Mutating a nanobody against an anaphase-promoting complex subunit 2 C-terminal domain-containing protein

The starting design is a 119-residue nanobody modelled against a largely helical surface of this Thermaceae protein.

Target sequence, possibly a single domain: MDREAWVMRAVEALRFATFKDIQRYLDEEGEPFSKKELEDTLKALVAKGLLEEKEGTYRLARKKGSAEALKKLFGD

Starting nanobody: EVQLVESGGGLVQPGRSLTLSCAASGFTSTFSPYGWYRQAPGKQRELVAAIYLSFTYYADSVKGRFTISRDNAKNSIYLQMNSLRPEDTALYYCARNLGGFSEPPILVWGQGTQVTVSS

Numbering runs sequentially along each chain, not by an antibody scheme. Residues belong to the nanobody unless marked as the target's.

Pro33, Tyr37, Leu47, Ala50, Pro105 and Leu107 gather around target Phe74, while Tyr52 and Tyr57 lie against target Leu70. Leu53 and Phe55 meet target Met8, and Phe101 reaches target Leu50 and Leu73.

All structures and effects on binding here are computed, not measured. Each mutant is compared with the reference, the best design so far, and its mutations carry forward only if it becomes the new reference.

1. If the reference acquires Phe31Thr, which way does binding move? Prediction: Probably nowhere. In CDR1, the ring resting on target Met1 and Arg9 gives way to a threonine that only grazes target Glu12. The ring seems dispensable, though contacts also shift elsewhere.

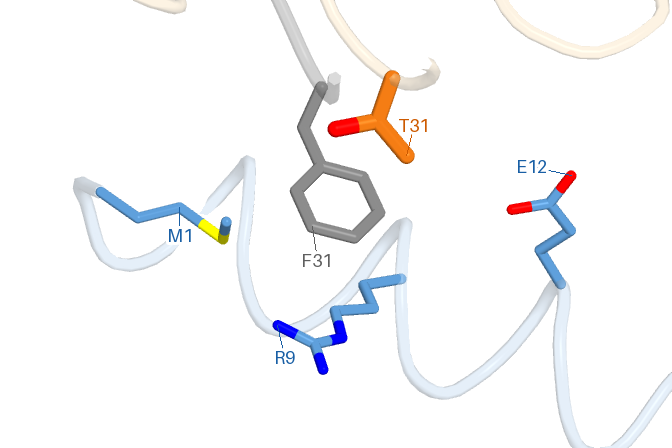
Phe31Thr beside target Met1, Arg9 and Glu12, with the old side chain gray, the new one orange and target residues blue. These views use one predicted model apiece and draw its polar contacts as dashes; the text follows the consensus of the predictions, so the two can differ.

2. Is Thr56Met beneficial for engaging the target? Prediction: No, it is inconsequential. Both side chains merely brush target Leu70, so the longer methionine apparently finds little to grip at this edge of CDR2.

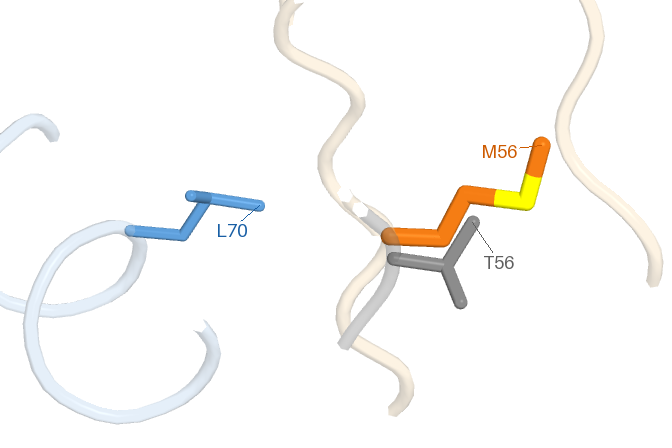
Thr56Met beside target Leu70.

3. Does Ala50Asp + Glu103Arg weaken or strengthen the grip? Prediction: It weakens it greatly, leaving no reliable binding pose. Ala50 sits against target Leu70 and Phe74, whereas Glu103 has no lasting contact. Burying a charge at 50 is the likelier cause, though neither mutation is isolated.

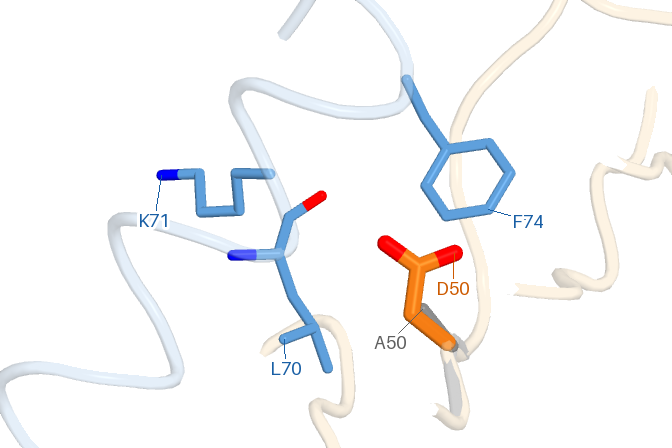
Ala50Asp laid onto the reference pose, with target Leu70, Lys71 and Phe74.

4. How does Ser29Asp change binding? Prediction: It boosts it, and this mutant becomes the reference. The CDR1 serine skims target Met1, while aspartate has no steady partner. Elsewhere, Leu47 gains target Lys71 and Asn97 loses target Phe74, but these contacts do not clearly explain the gain.

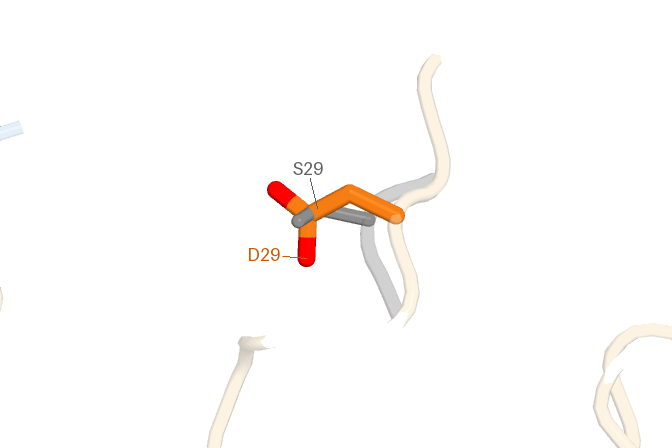
Ser29Asp, with the old binder laid onto the new pose and no target residue close enough to draw.

5. Which direction does binding move with Tyr52Trp + Tyr57Asp? Prediction: Downward. Tryptophan trades target Leu70 for target Ala5, and aspartate gives up target Leu70 and Lys71 for target Ala67. Losing CDR2's aromatic cover over that leucine may be the cost, with either mutation responsible.

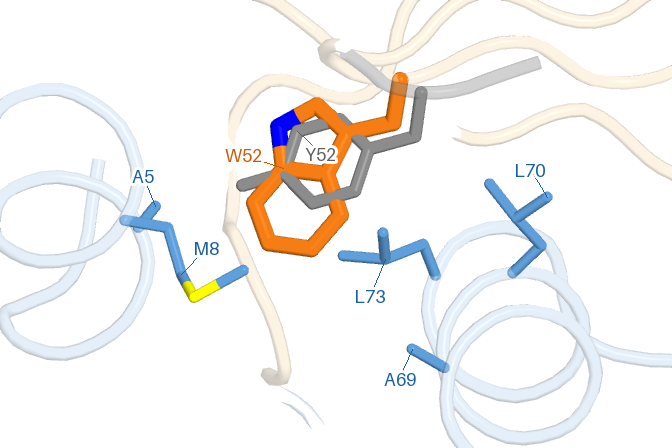
Tyr52Trp among target Ala5, Met8, Leu70 and Leu73.

6. Is the Phe101Leu mutant a stronger binder? Prediction: Yes, and it becomes the reference. This CDR3 leucine keeps target Glu4, Ala5 and Leu73, releases target Leu45 and Leu50, and adds a backbone hydrogen bond to target Lys48. Ser102 gains hydrogen bonds to target Asp2, and Tyr37 bonds to target Asp76. A smaller hydrophobic side chain may seat the loop better.

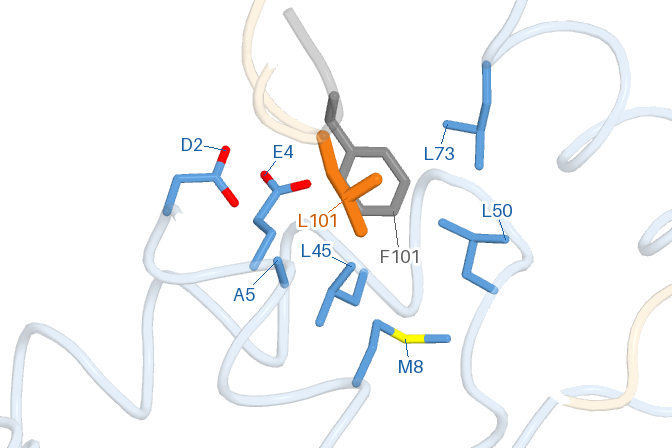
Phe101Leu among target Asp2, Glu4, Ala5, Leu45, Leu50 and Leu73.

7. Suppose the reference acquires Ile51Trp + Leu101Trp: where does binding go? Prediction: Sharply downward, most likely. Position 51 stays at the fringe of target Leu70. Trp101 spreads toward target Ala69 and Lys72 but loses the backbone bonds to target Asp2 and Lys48, and Ser102 loses its bonds too. The bulky ring may displace CDR3, although Trp51 could contribute.

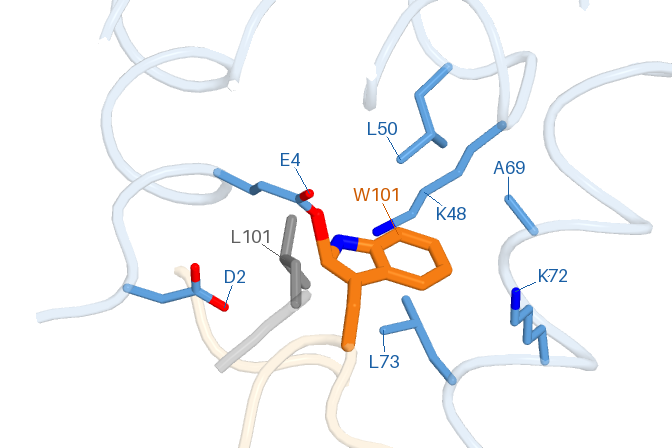
Leu101Trp among target Asp2, Glu4, Lys48, Ala69, Lys72 and Leu73.

8. Can Pro33Tyr + Tyr52Ile be regarded as beneficial? Prediction: No, it is severely detrimental, and the nanobody cannot be placed with confidence. In the reference, Pro33 meets target Leu73 and Phe74, and Tyr52 covers target Met8, Leu70 and Leu73. Enlarging one while shrinking the other plausibly spoils this hydrophobic fit.

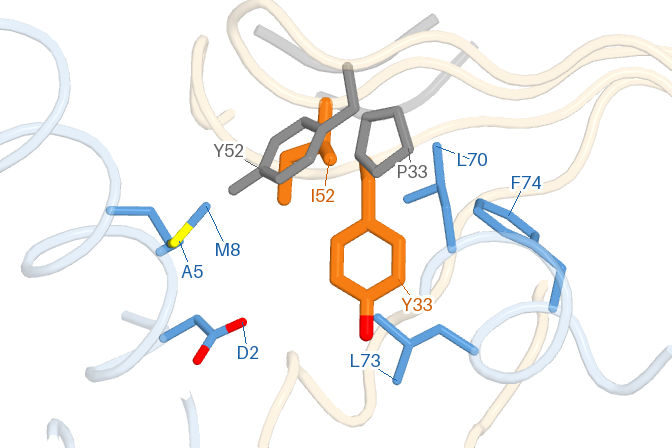
Pro33Tyr + Tyr52Ile with target Met8, Leu70, Leu73 and Phe74.

9. Does Pro33Leu loosen or tighten the grip? Prediction: It loosens it. Leucine keeps target Leu73 and Phe74 and adds target Leu70, but Tyr52 loses target Met8 and Leu73, and Tyr37 loses its bond to target Asp76. In this background, the larger CDR1 residue may disturb its neighbours.

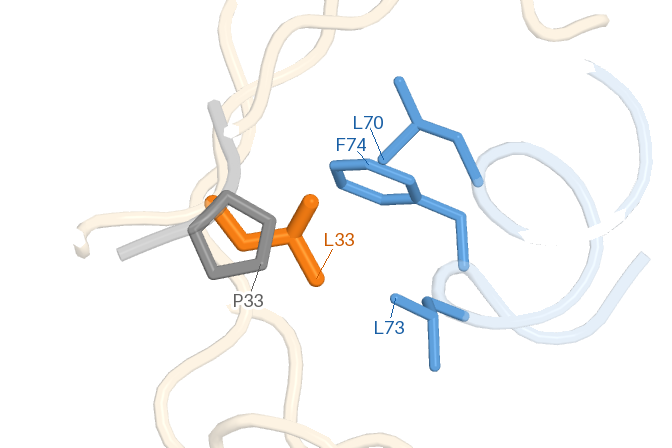
Pro33Leu beside target Leu70, Leu73 and Phe74.

10. What does Asp29Lys + Tyr34Phe + Thr56Asp + Ser102Thr do to binding? Prediction: It erodes it. Positions 29, 34 and 56 remain marginal contacts, while Thr102 loses serine's hydrogen bonds to target Asp2 and its close fit with target Glu4. That loss may matter, but so may the altered charges.

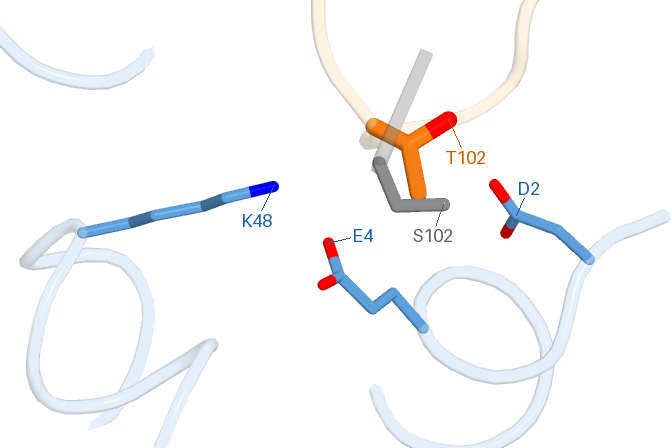
Ser102Thr beside target Asp2, Glu4 and Lys48.

11. Which way does binding move with Leu101His? Prediction: It stays about flat. Histidine still fits against target Glu4, Ala5 and Leu73. Its new hydrogen bond to target Glu4 may offset the lost backbone bond to target Lys48 and Ser102's reduced contacts.

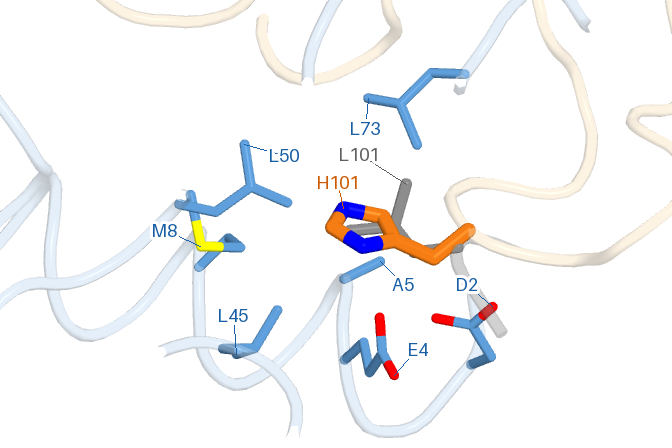
Leu101His among target Asp2, Glu4, Ala5 and Leu73.

12. Does the Leu98Glu + Glu103Gly mutant bind more strongly? Prediction: Yes, and it becomes the reference. Before and after, position 98 has no steady contact and 103 only skims target Asp2. Tyr37 even loses its bond to the backbone of target Phe74, so contacts do not explain the gain. Glycine might relax CDR3 or relieve repulsion near the target's aspartate.

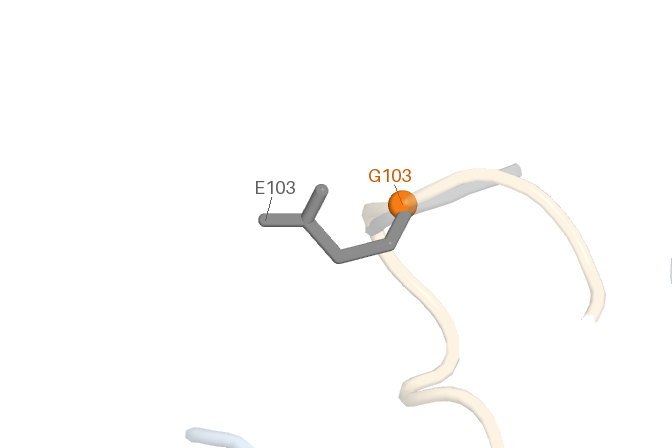
Glu103Gly, with no target residue close enough to draw.

13. If the reference takes on Leu53Ile, where does binding move? Prediction: Probably nowhere. This CDR2 residue keeps target Met8 and Glu12 while losing target Leu60, a contact that seems expendable.

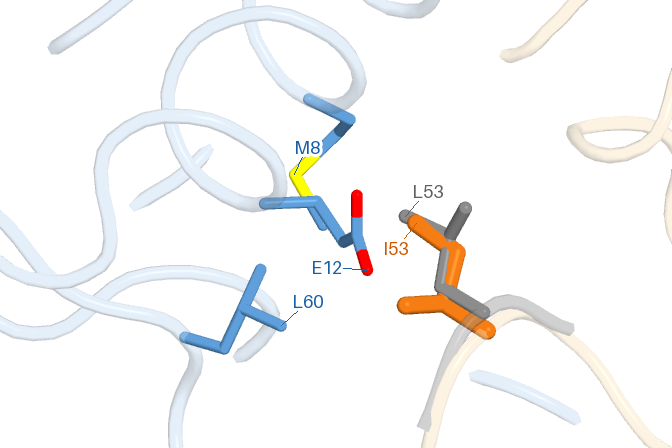
Leu53Ile beside target Met8, Glu12 and Leu60.

14. Is Ser32Asn + Pro33Leu + Leu53Ile + Gly100Leu beneficial? Prediction: Yes, and it becomes the reference. Leu33 adds target Leu73, Leu100 settles against target Asp2, and Asp29 forms a salt bridge with target Arg9. Asn32 has no steady partner, and Ile53 again loses target Leu60. Pro33Leu alone is unfavorable in mutant 9, so context may matter, and no single mutation earns the credit.

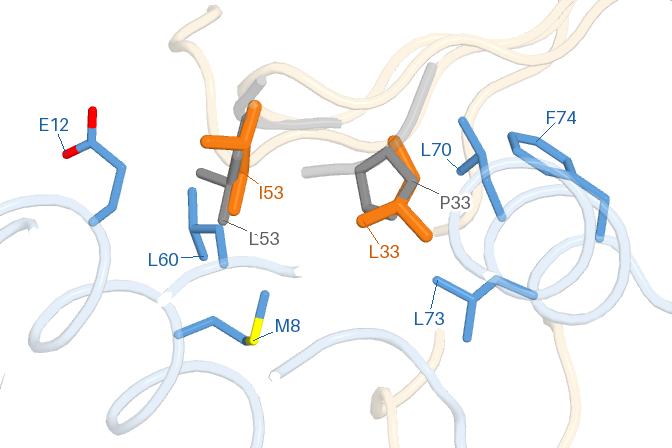
Pro33Leu + Leu53Ile with target Met8, Glu12, Leu60, Leu73 and Phe74.

15. Does Leu101Gln weaken or strengthen the hold? Prediction: It weakens it greatly. Glutamine abandons target Glu4, Ala5 and Leu73, and Leu100 takes over the backbone bonds to target Asp2 and Lys48. A flexible polar side chain apparently cannot anchor the loop as leucine or histidine's compact ring can.

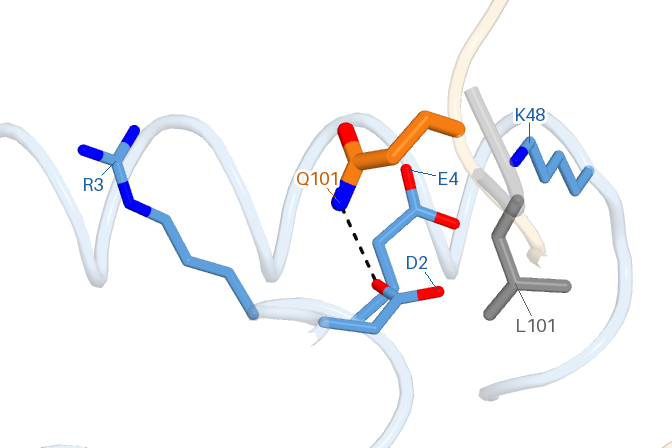
Leu101Gln, with the old binder laid onto the new pose, near target Asp2, Arg3, Glu4 and Lys48.

16. How does Asp29Trp + Phe31Asp + Ala50Phe + Leu101Ala change binding? Prediction: It erodes it severely, and no dependable pose emerges. The mutations remove the salt-bridging acid and the ring beside target Arg9, add bulk facing target Leu70 and Phe74, and shorten the CDR3 anchor. Any of these could contribute.

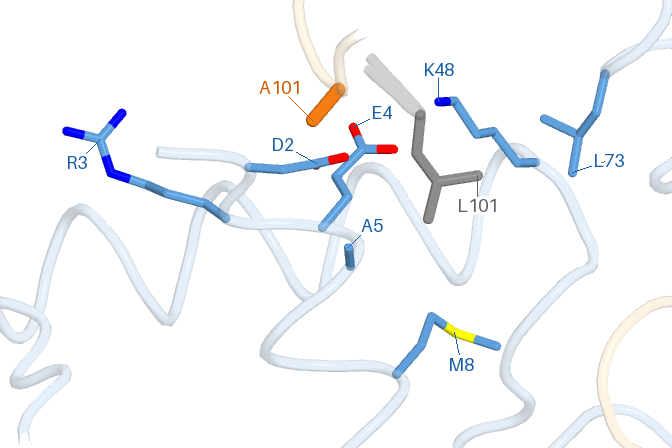
Leu101Ala laid onto the reference pose, with target Asp2, Glu4, Ala5, Lys48 and Leu73.

17. Which direction does binding take with Tyr34Ser + Tyr57Asp + Asn97Trp + Pro105Leu? Prediction: Steeply downward, with no trustworthy pose. In the reference, Tyr57 lies along target Ala67, Leu70 and Lys71, Asn97 bonds to the backbone of target Leu73, and Pro105 meets target Phe74, which Tyr34 grazes. The combination probably disrupts the fit around this helix.

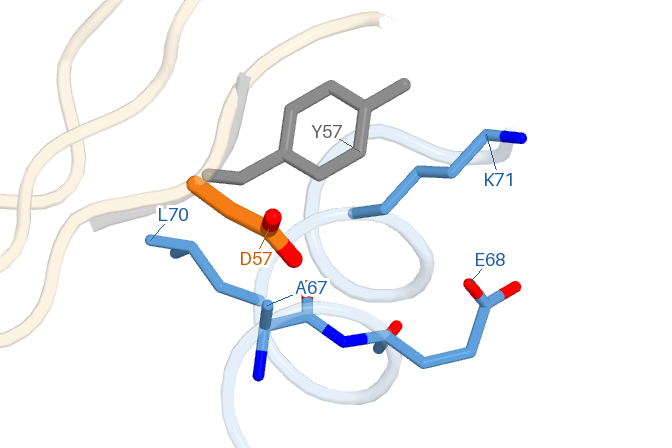
Tyr57Asp laid onto the reference pose, with target Ala67, Glu68, Leu70 and Lys71.

18. Is the Leu33Pro + Leu100Gly + Leu101Phe + Ile106Asp mutant a stronger binder? Prediction: No, it is far weaker. Pro33 loses target Leu73 and Gly100 scarcely reaches target Asp2, while Phe101 keeps leucine's contacts and adds target Leu50. Position 106 has no steady contact either way. Three earlier mutations are undone, yet the modest contact changes do not explain so large a drop.

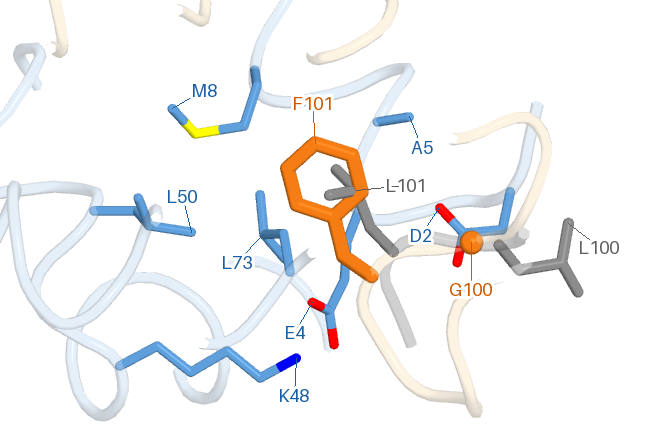
Leu100Gly + Leu101Phe with target Asp2, Glu4, Lys48, Leu50 and Leu73.

The best design is mutant 14, predicted to bind far better than the start. It carries Ser29Asp + Ser32Asn + Pro33Leu + Leu53Ile + Leu98Glu + Gly100Leu + Phe101Leu + Glu103Gly.

Final sequence: EVQLVESGGGLVQPGRSLTLSCAASGFTDTFNLYGWYRQAPGKQRELVAAIYISFTYYADSVKGRFTISRDNAKNSIYLQMNSLRPEDTALYYCARNEGLLSGPPILVWGQGTQVTVSS

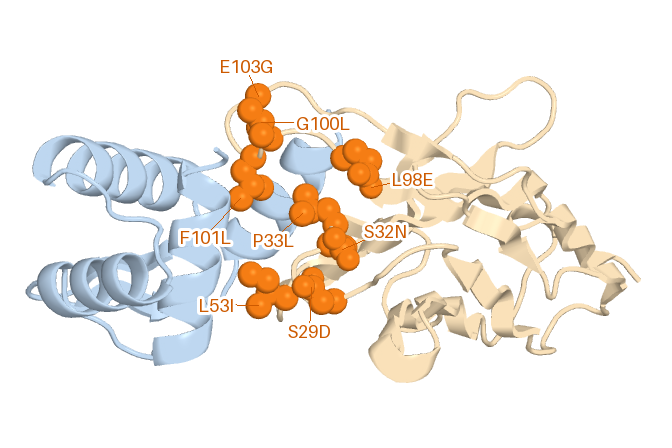
The final complex, with the target pale blue, the nanobody pale orange and side chains that differ from the start as orange spheres.

The predictions favor a hydrophobic cradle around target Leu70, Leu73 and Phe74. It combines a small Ala50, aromatic Tyr52 and Tyr57, and nonpolar residues at 33, 47, 105 and 107, with Tyr37 and Asn97 hydrogen-bonding to the target backbone. Phe55 and either leucine or isoleucine at 53 cover target Met8.

At 101 they favor leucine or histidine, fitted against target Glu4, Ala5 and Leu73. Aspartate suits 29, where it ends up paired with target Arg9, while Phe31Thr and Thr56Met make little difference.

They argue against glutamine or phenylalanine at 101. Less certainly, since the evidence comes from combined mutations, they also disfavor tryptophan or alanine there, charge or bulk at 50, and replacing Tyr52 or Tyr57.